Interviewer: The target is a GIY-YIG domain-containing protein from Alphaproteobacteria, with this sequence: MRKPSSPEPAKREWFLYILECAGGRLYTGITLNLETRFEAHISGKGARFTRSYPPERIVFTCSFESRSEAQKAEYAVKRMPAAAKRQMIDEAAEENGLKIWANRKD

The starting minibinder is: GFKVVPEGPNLSEEAERVKRILERRFGKRLEGFTVRLKEYNPKIVRITVERNGEGVYVYTNVAVSRVVKMLRFILERLLQ

Computed backbone of the complex, before any changes:
Amino acid sequence: MRKPSSPEPAKREWFLYILECAGGRLYTGITLNLETRFEAHISGKGARFTRSYPPERIVFTCSFESRSEAQKAEYAVKRMPAAAKRQMIDEAAEENGLKIWANRKD
Amino acid sequence: GFKVVPEGPNLSEEAERVKRILERRFGKRLEGFTVRLKEYNPKIVRITVERNGEGVYVYTNVAVSRVVKMLRFILERLLQ
């Protein structure tokens, strides 16, 4: 007699994020919840790096369908040349200025 | 027509796939639209949507695997 299959966990969206921290330093991570994770970093419960260089703001986000895909993207971001990473961040900041976005252009 | 322009070394096949899927879904309503897919790395792209240089457009960063889903969301809104 075959056992019933276990229910699959619901897939959750994973986020890659980059924080701008004290001294202009950048921290890259992944999380299921950007708000909760950012609050953890601000309160000193996030990571040793962000306790030493307190976070100032989120400067980049991107969503993924799984933890594995977010981890691969985290690896890819951490290997980007510094200039390319800064360009990606700067262009995303420009997008935020325009991202009110498909709703309002005028 | 409708264009999907890959900007990066690894997106030519994905751009063609995206174009075919969107044309099947939206047809002639895509006339004059250009979608640009800028590759930052193998997992992250920037989407830009424009029409005739003066149309409504959107910037966003997405996982490569989510490009079609995001574009359907964007285009459904723009084509209301």
């Amino acid at each position: 007699m075959r056992k019933p299959s276990s229910p699959e966990p619901a897939k959750r969206e994973w986020f890659l994020y980059i924080l701008e921290c004290a001294g202009g330093r950048l921290y890259t991570g992944i999380t299921l919840n950007l708000e909760t994770r950012f609050e953890a970093h601000i309160s000193g419960k996030g990571a040793r790096f962000t306790r030493s260089y307190p976070p100032e703001r989120i400067v980049f986000t991107c969503s993924f369908e799984s933890r594995s895909e977010a981890q691969k993207a985290e690896y890819a971001v951490k290997r980007m040349p510094a200039a390319a990473k800064r360009q990606m961040i700067d262009e995303a900041a420009e997008e935020n200025g325009l991202k009110i976005w498909a709703n309002r252009k005028d | 027509g409708f264009k999907v322009v890959p900007e990066g070394p690894n997106l030519s096949e994905e751009a063609e796939r995206v174009k075919r899927i969107l044309e099947r879904r939206f047809g002639k309503r895509l006339e004059g639209f250009t979608v640009r897919l800028k590759e930052y790395n193998p997992k992250i792209v920037r989407i830009t949507v424009e029409r005739n240089g003066e149309g409504v457009y959107v910037y966003t960063n997405v996982a490569v695997s989510r490009v079609v889903k995001m574009l359907r969301f964007i285009l459904e809104r723009l084509l209301q």

Designer: Every structure and outcome here is a computed prediction, and none has been measured.

Interviewer: Binder Y40 rests against target M88 and hydrogen-bonds to target E91. Could Y40I boost predicted affinity?

Designer: No, it is predicted to reduce binding, so the parent sequence stays. The mutant cannot be placed reliably on the target. A short, branched side chain probably cannot cover the surface that the ring does.

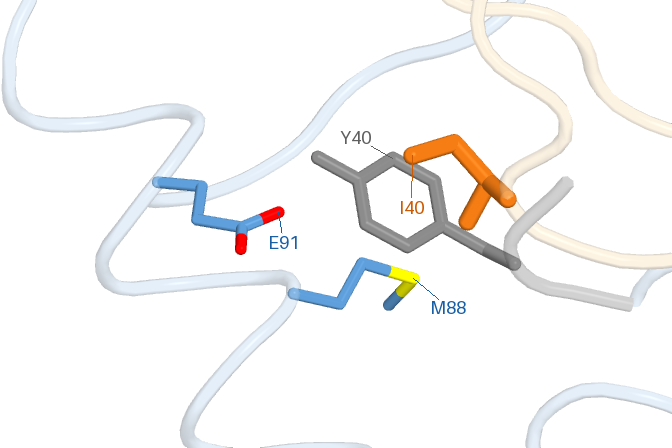
Y40I beside target M88 and E91, with the old side chain gray, the new one orange and target residues blue. Each close-up shows one of several predicted models, with close polar atoms joined by dashes; the discussion ignores those that don't recur across predictions.

Interviewer: Binder R77, in the second helix, only grazes target W101. If we make R77H, do we lose predicted affinity?

Designer: No, we gain a great deal in the prediction, and this becomes the parent sequence. H77 brushes target L98, binder N41 picks up target M80, and binder Y59 stops packing against target E95. These small shifts hardly explain so large a gain.

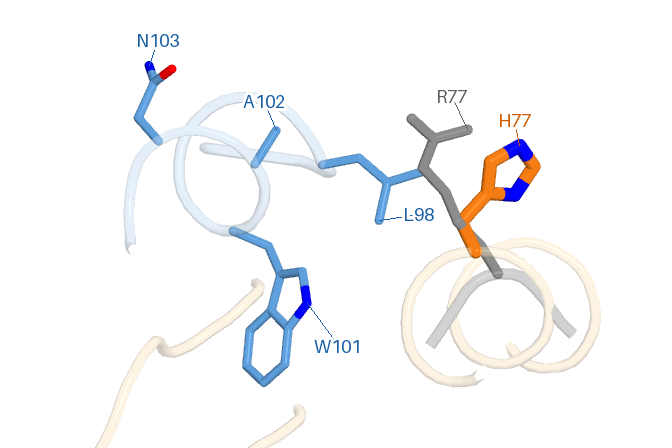
R77H with target L98, W101, A102 and N103.

Interviewer: So binder N41, on the second strand, now lies against target A76 and M80. Does N41M reduce modelled binding?

Designer: Yes, modelled binding drops sharply, and no dependable bound arrangement emerges. Those neighbors are nonpolar, but methionine may be too bulky here, or asparagine may support the backbone shape at the strand's end.

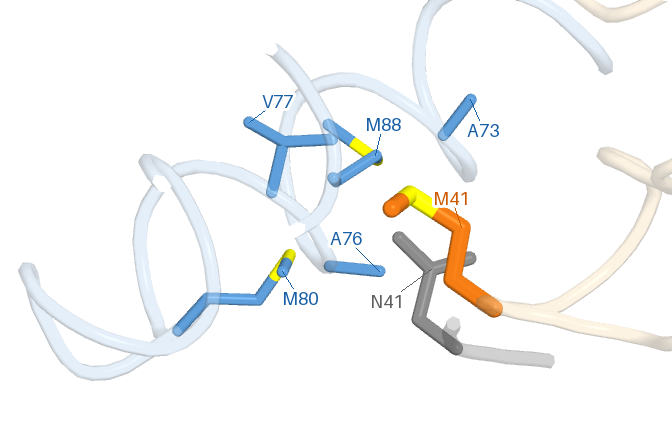
N41M among target A73, A76, V77, M80 and M88.

Interviewer: Binder Y59, on the fourth strand, skims target E95 and N96. Does Y59W show enhanced predicted affinity over the parent sequence?

Designer: No, predicted affinity is diminished. Tryptophan does reach target G97, but its larger ring may keep the strand from settling close to the target.

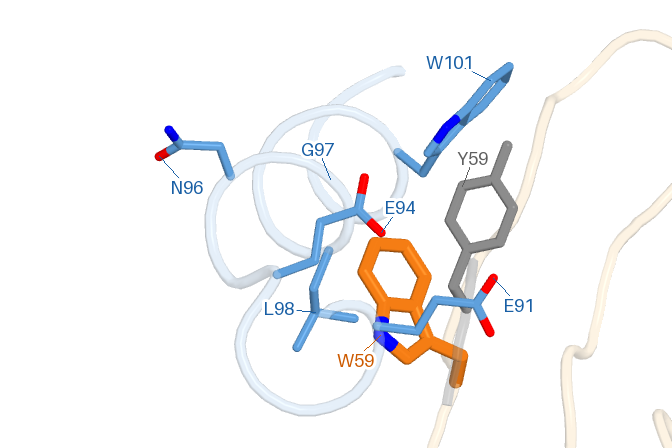
Y59W with target E91, E94, N96, G97, L98 and W101.

Interviewer: Binder S65 sits in a loop, just within reach of target E65. What is the verdict on S65M?

Designer: Detrimental, by the prediction. Methionine lies against target E65 and E69, and covering these acidic groups without offering a hydrogen bond is probably a poor exchange for water.

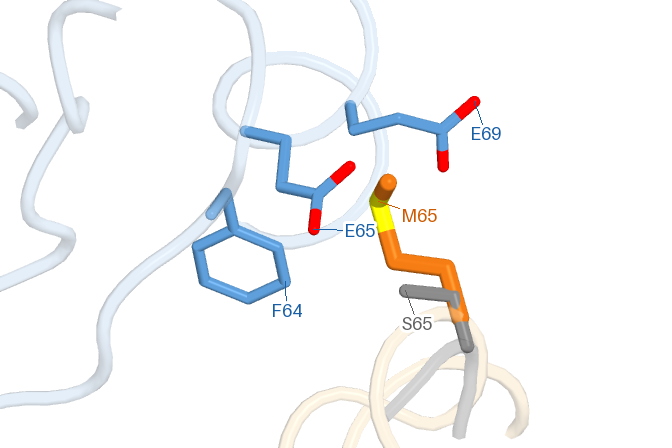
S65M near target F64, E65 and E69.

Interviewer: Binder Y57, on the fourth strand, has no consistent contact with the target. Could Y57A boost computed binding?

Designer: Yes, computed binding rises, and Y57A joins the parent sequence. A57 fits against target I100, and binder Y59 against target G97. Backbone hydrogen bonds also form from binder V56 to target W101 and from binder V58 to target K99. Removing the ring apparently lets the two strands approach and pair.

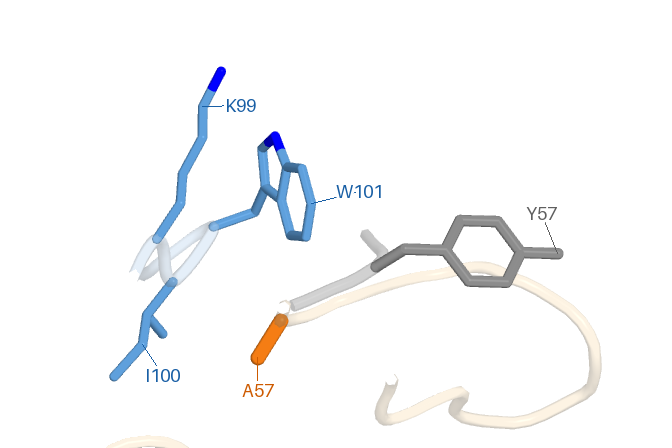
Y57A with target K99, I100 and W101, the old binder overlaid on the new pose.

Interviewer: Binder R46, on the third strand, now forms a salt bridge with target E91. Does R46E cost us predicted affinity?

Designer: Yes, predicted affinity falls steeply, leaving no trustworthy complex. Reversing the charge presumably turns attraction to target E91 into repulsion.

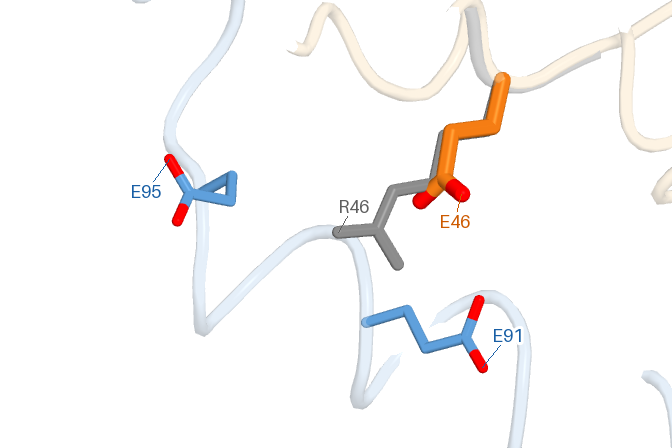
R46E overlaid on the earlier design's pose, beside target E91 and E95.

Interviewer: Binder K38 makes a salt bridge with target E91. Binder R66 makes one with target E13, hydrogen-bonds to target S63 and touches target E65, while binder L78 meets target I100. Does K38R/R66D/L78F reduce expected binding?

Designer: Yes, weaker binding is expected. R38 keeps its bridge, but D66 puts a negative charge near target E65, and F78 has no lasting target contact. Either of the last two could be responsible, though neither is tested alone.

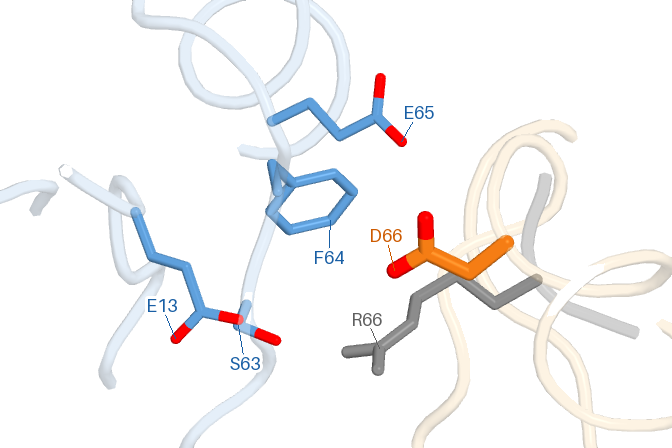
R66D with target E13, S63, F64 and E65.

Interviewer: Binder K19 and T34 make no regular target contact. Binder V58 touches target E95 and W101, besides its backbone bond to target K99. Does K19R/T34E/V58S show enhanced modelled affinity?

Designer: No, modelled affinity is comparable, and the parent sequence is unchanged. S58 keeps the backbone bond and the contact with target W101, and hydrogen-bonds to target E95. The backbone pairing may matter more here than the side chain.

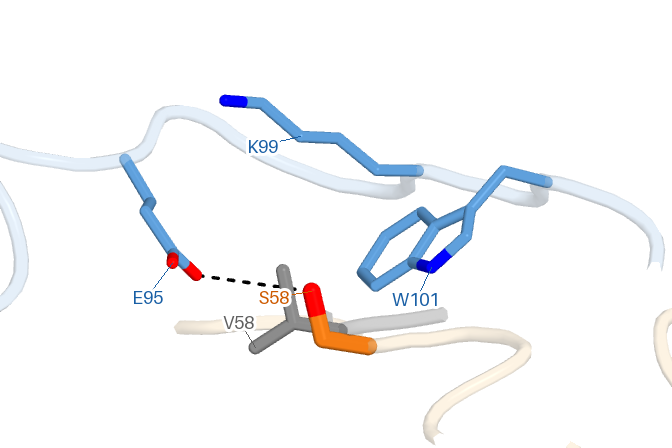
V58S beside target E95, K99 and W101.

Interviewer: Binder A63, in a loop, sits against target F64. How do you judge A63G?

Designer: It is predicted to be detrimental. Glycine gains a backbone hydrogen bond with target S63, but the binder shifts. Although binder I44 reaches target A73, binder V56 loses its bond to target W101, and binder A57 leaves target I100. The alanine methyl probably helps seat the binder in a position that allows strand pairing.

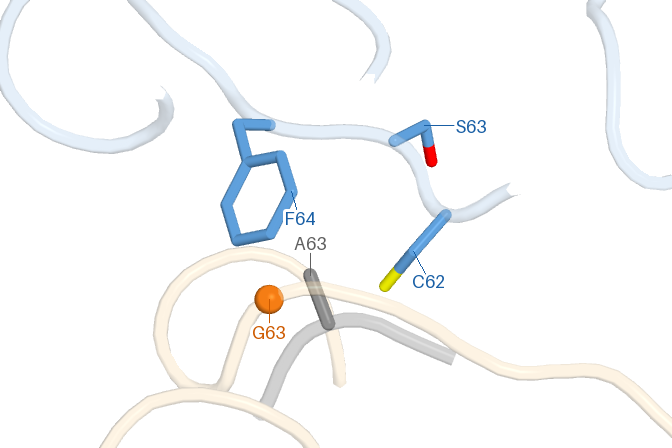
A63G with target C62, S63 and F64.

Interviewer: Back to binder R46 and its salt bridge with target E91. Could R46N boost predicted binding?

Designer: No, predicted binding weakens. N46 scarcely reaches target E91. Binder I44 gains target M88, but binder N61 loses target C62 and binder H77 loses target I100. Since a neutral residue hurts and an acidic one hurts more, this position seems to need a long, positive side chain.

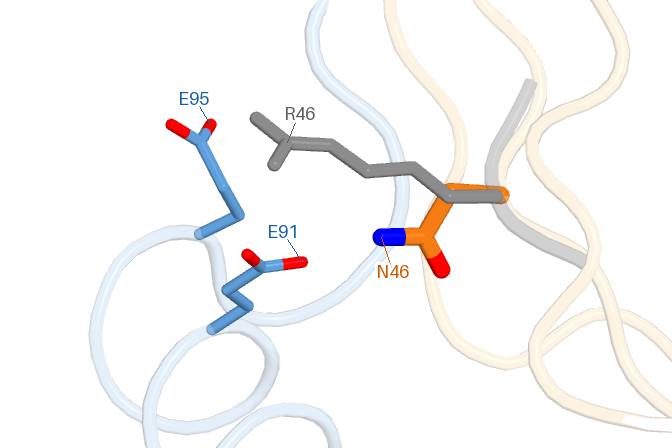
R46N near target E91 and E95.

Interviewer: Binder N41 still contacts target A76 and M80. If we make N41L, do we lose computed affinity?

Designer: Yes, the computed loss is large, and the binder's placement becomes uncertain. Leucine and methionine fare alike, suggesting that asparagine's size, polarity or backbone preference matters more than added hydrophobic surface.

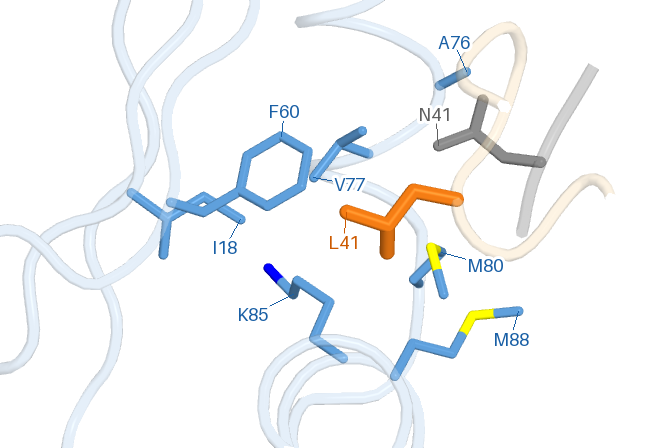
N41L among target I18, F60, A76, V77, M80, K85 and M88.

Interviewer: Binder V56 bonds through its backbone to target W101, binder A63 touches target F64, and binder H77 touches target I100. Does V56K/A63I/H77M reduce predicted binding?

Designer: Yes, predicted binding is greatly reduced, with no reliable complex to inspect. Isoleucine might crowd target F64, but the effects of these substitutions cannot be separated.

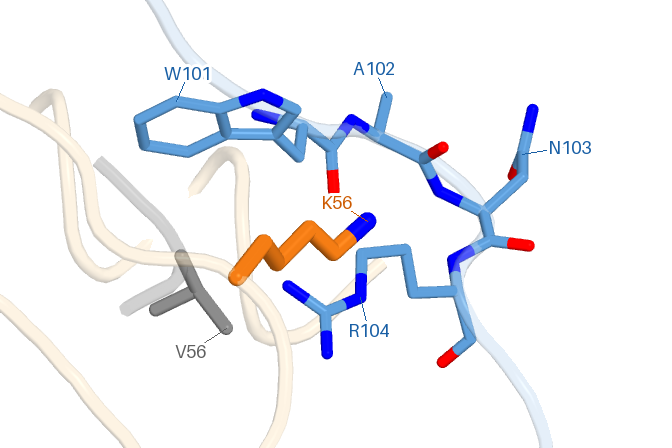
V56K overlaid on the earlier design's pose, with target W101, A102, N103 and R104.

Interviewer: Binder E54, on the fourth strand, has no stable partner on the target. Does E54I enhance modelled affinity over the parent sequence?

Designer: No, modelled affinity is much diminished. I54 only grazes target W101, and the binder moves. New contacts appear, including binder Y59 with target F60, but binder I44, V56 and A57 lose their holds on target F64, W101 and I100, respectively. Disrupted strand pairing may account for the loss, though the contacts do not show why the binder moves.

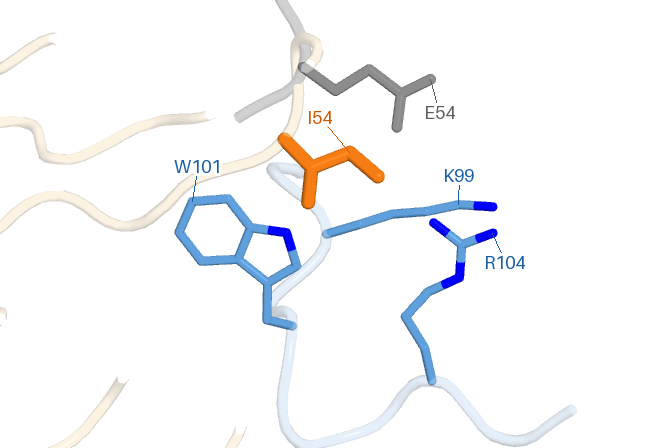
E54I with target K99, W101 and R104, the old binder overlaid on the new pose.

Interviewer: Binder K43, in a loop, lies against target A73 and the like-charged target K72. Binder R46 bridges to target E91, and binder Y59 contacts target G97 and L98. Your verdict on K43Y/R46K/Y59A?

Designer: Strongly beneficial in the prediction, so this mutant becomes the parent sequence. Y43 spreads over target K72, A73 and A76, K46 keeps the salt bridge, and A59 only skims target G97 and L98. Binder S65 gains a hydrogen bond to target E69, binder R66 a salt bridge to target E65, and binder M70 a contact with target L98. Relieved repulsion and a slimmer strand may both help, but no single substitution can take the credit.

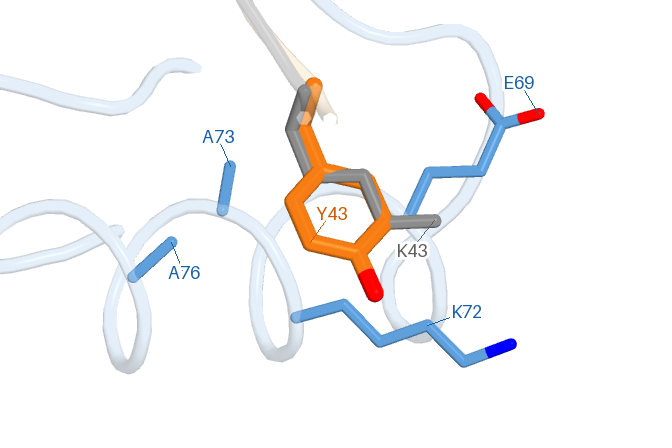
K43Y beside target E69, K72, A73 and A76.

Interviewer: Binder Y40 now rests on target M88 and E91, still hydrogen-bonding to the latter. Could Y40F boost expected binding?

Designer: No, binding is expected to stay level, so tyrosine remains. Phenylalanine keeps both packing contacts without the hydrogen bond, and binder I44 gains target M88. Together with Y40I, this suggests that the ring matters more than the hydroxyl.

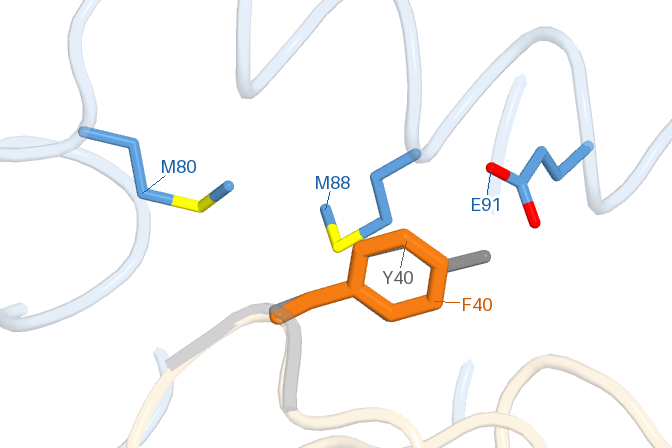
Y40F with target M80, M88 and E91.

Interviewer: Binder Y43 covers target K72, A73 and A76. Do we lose predicted affinity with Y43W?

Designer: No, predicted affinity is kept, though the parent sequence stands. W43 contacts target K72 and A73 but gives up A76, while binder I44 gains target A73. Either aromatic side chain seems adequate for this helix face.

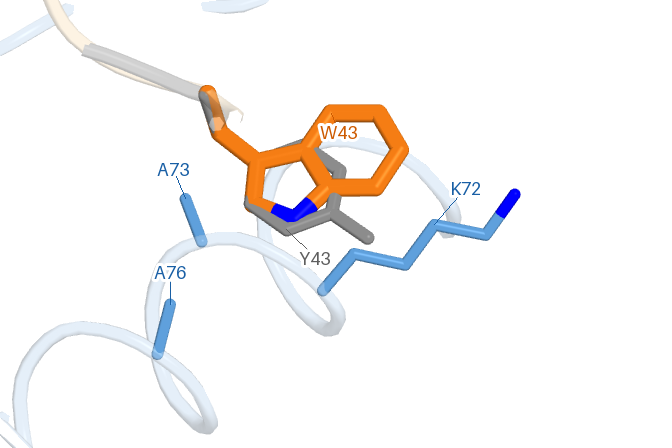
Y43W near target K72, A73 and A76.

Interviewer: Which design comes out best overall?

Designer: The one carrying K43Y/R46K/Y57A/Y59A/R77H, which is predicted to bind far better than the start, with a confidently modelled interface. Its sequence is: GFKVVPEGPNLSEEAERVKRILERRFGKRLEGFTVRLKEYNPYIVKITVERNGEGVAVATNVAVSRVVKMLRFILEHLLQ

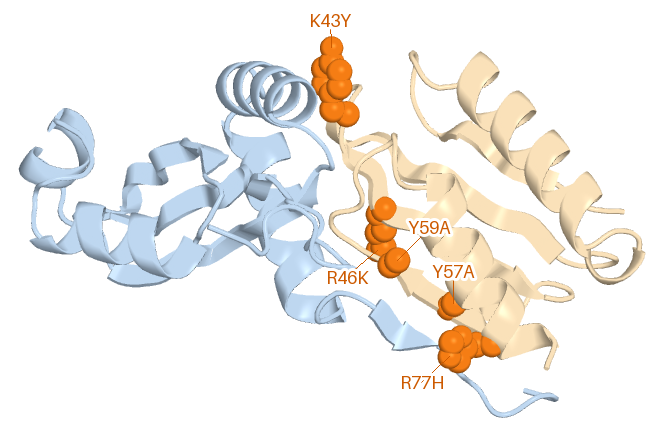
The final complex, with the target pale blue, the binder pale orange and the side chains that differ from the start as orange spheres.

Interviewer: What does this target want from a binder?

Designer: The predictions favor pairing the backbone of binder residues 56 to 60 with the target stretch from G97 to W101. Alanine suits binder position 57, and possibly 59. Nearby, binder M70, F73, I74, H77 and L78 form a largely nonpolar cover for target L98 and I100.

Along the target's helices, they favor aromatic rings at binder positions 40 and 43, asparagine at 41, and positive side chains at 38 and 46 facing target E91. Binder I44 supplies hydrophobic contact with target F60, C62 and F64. In the binder's loop, they favor alanine at 63, a small polar residue at 65, and probably arginine at 66 to meet target E13 and E65.

They argue against larger hydrophobic residues at binder positions 41 and 65, tyrosine at 57, tryptophan at 59, and removing or reversing the charge at 46. They also disfavor E54I and A63G, which both shift the modelled binder and loosen its strand pairing.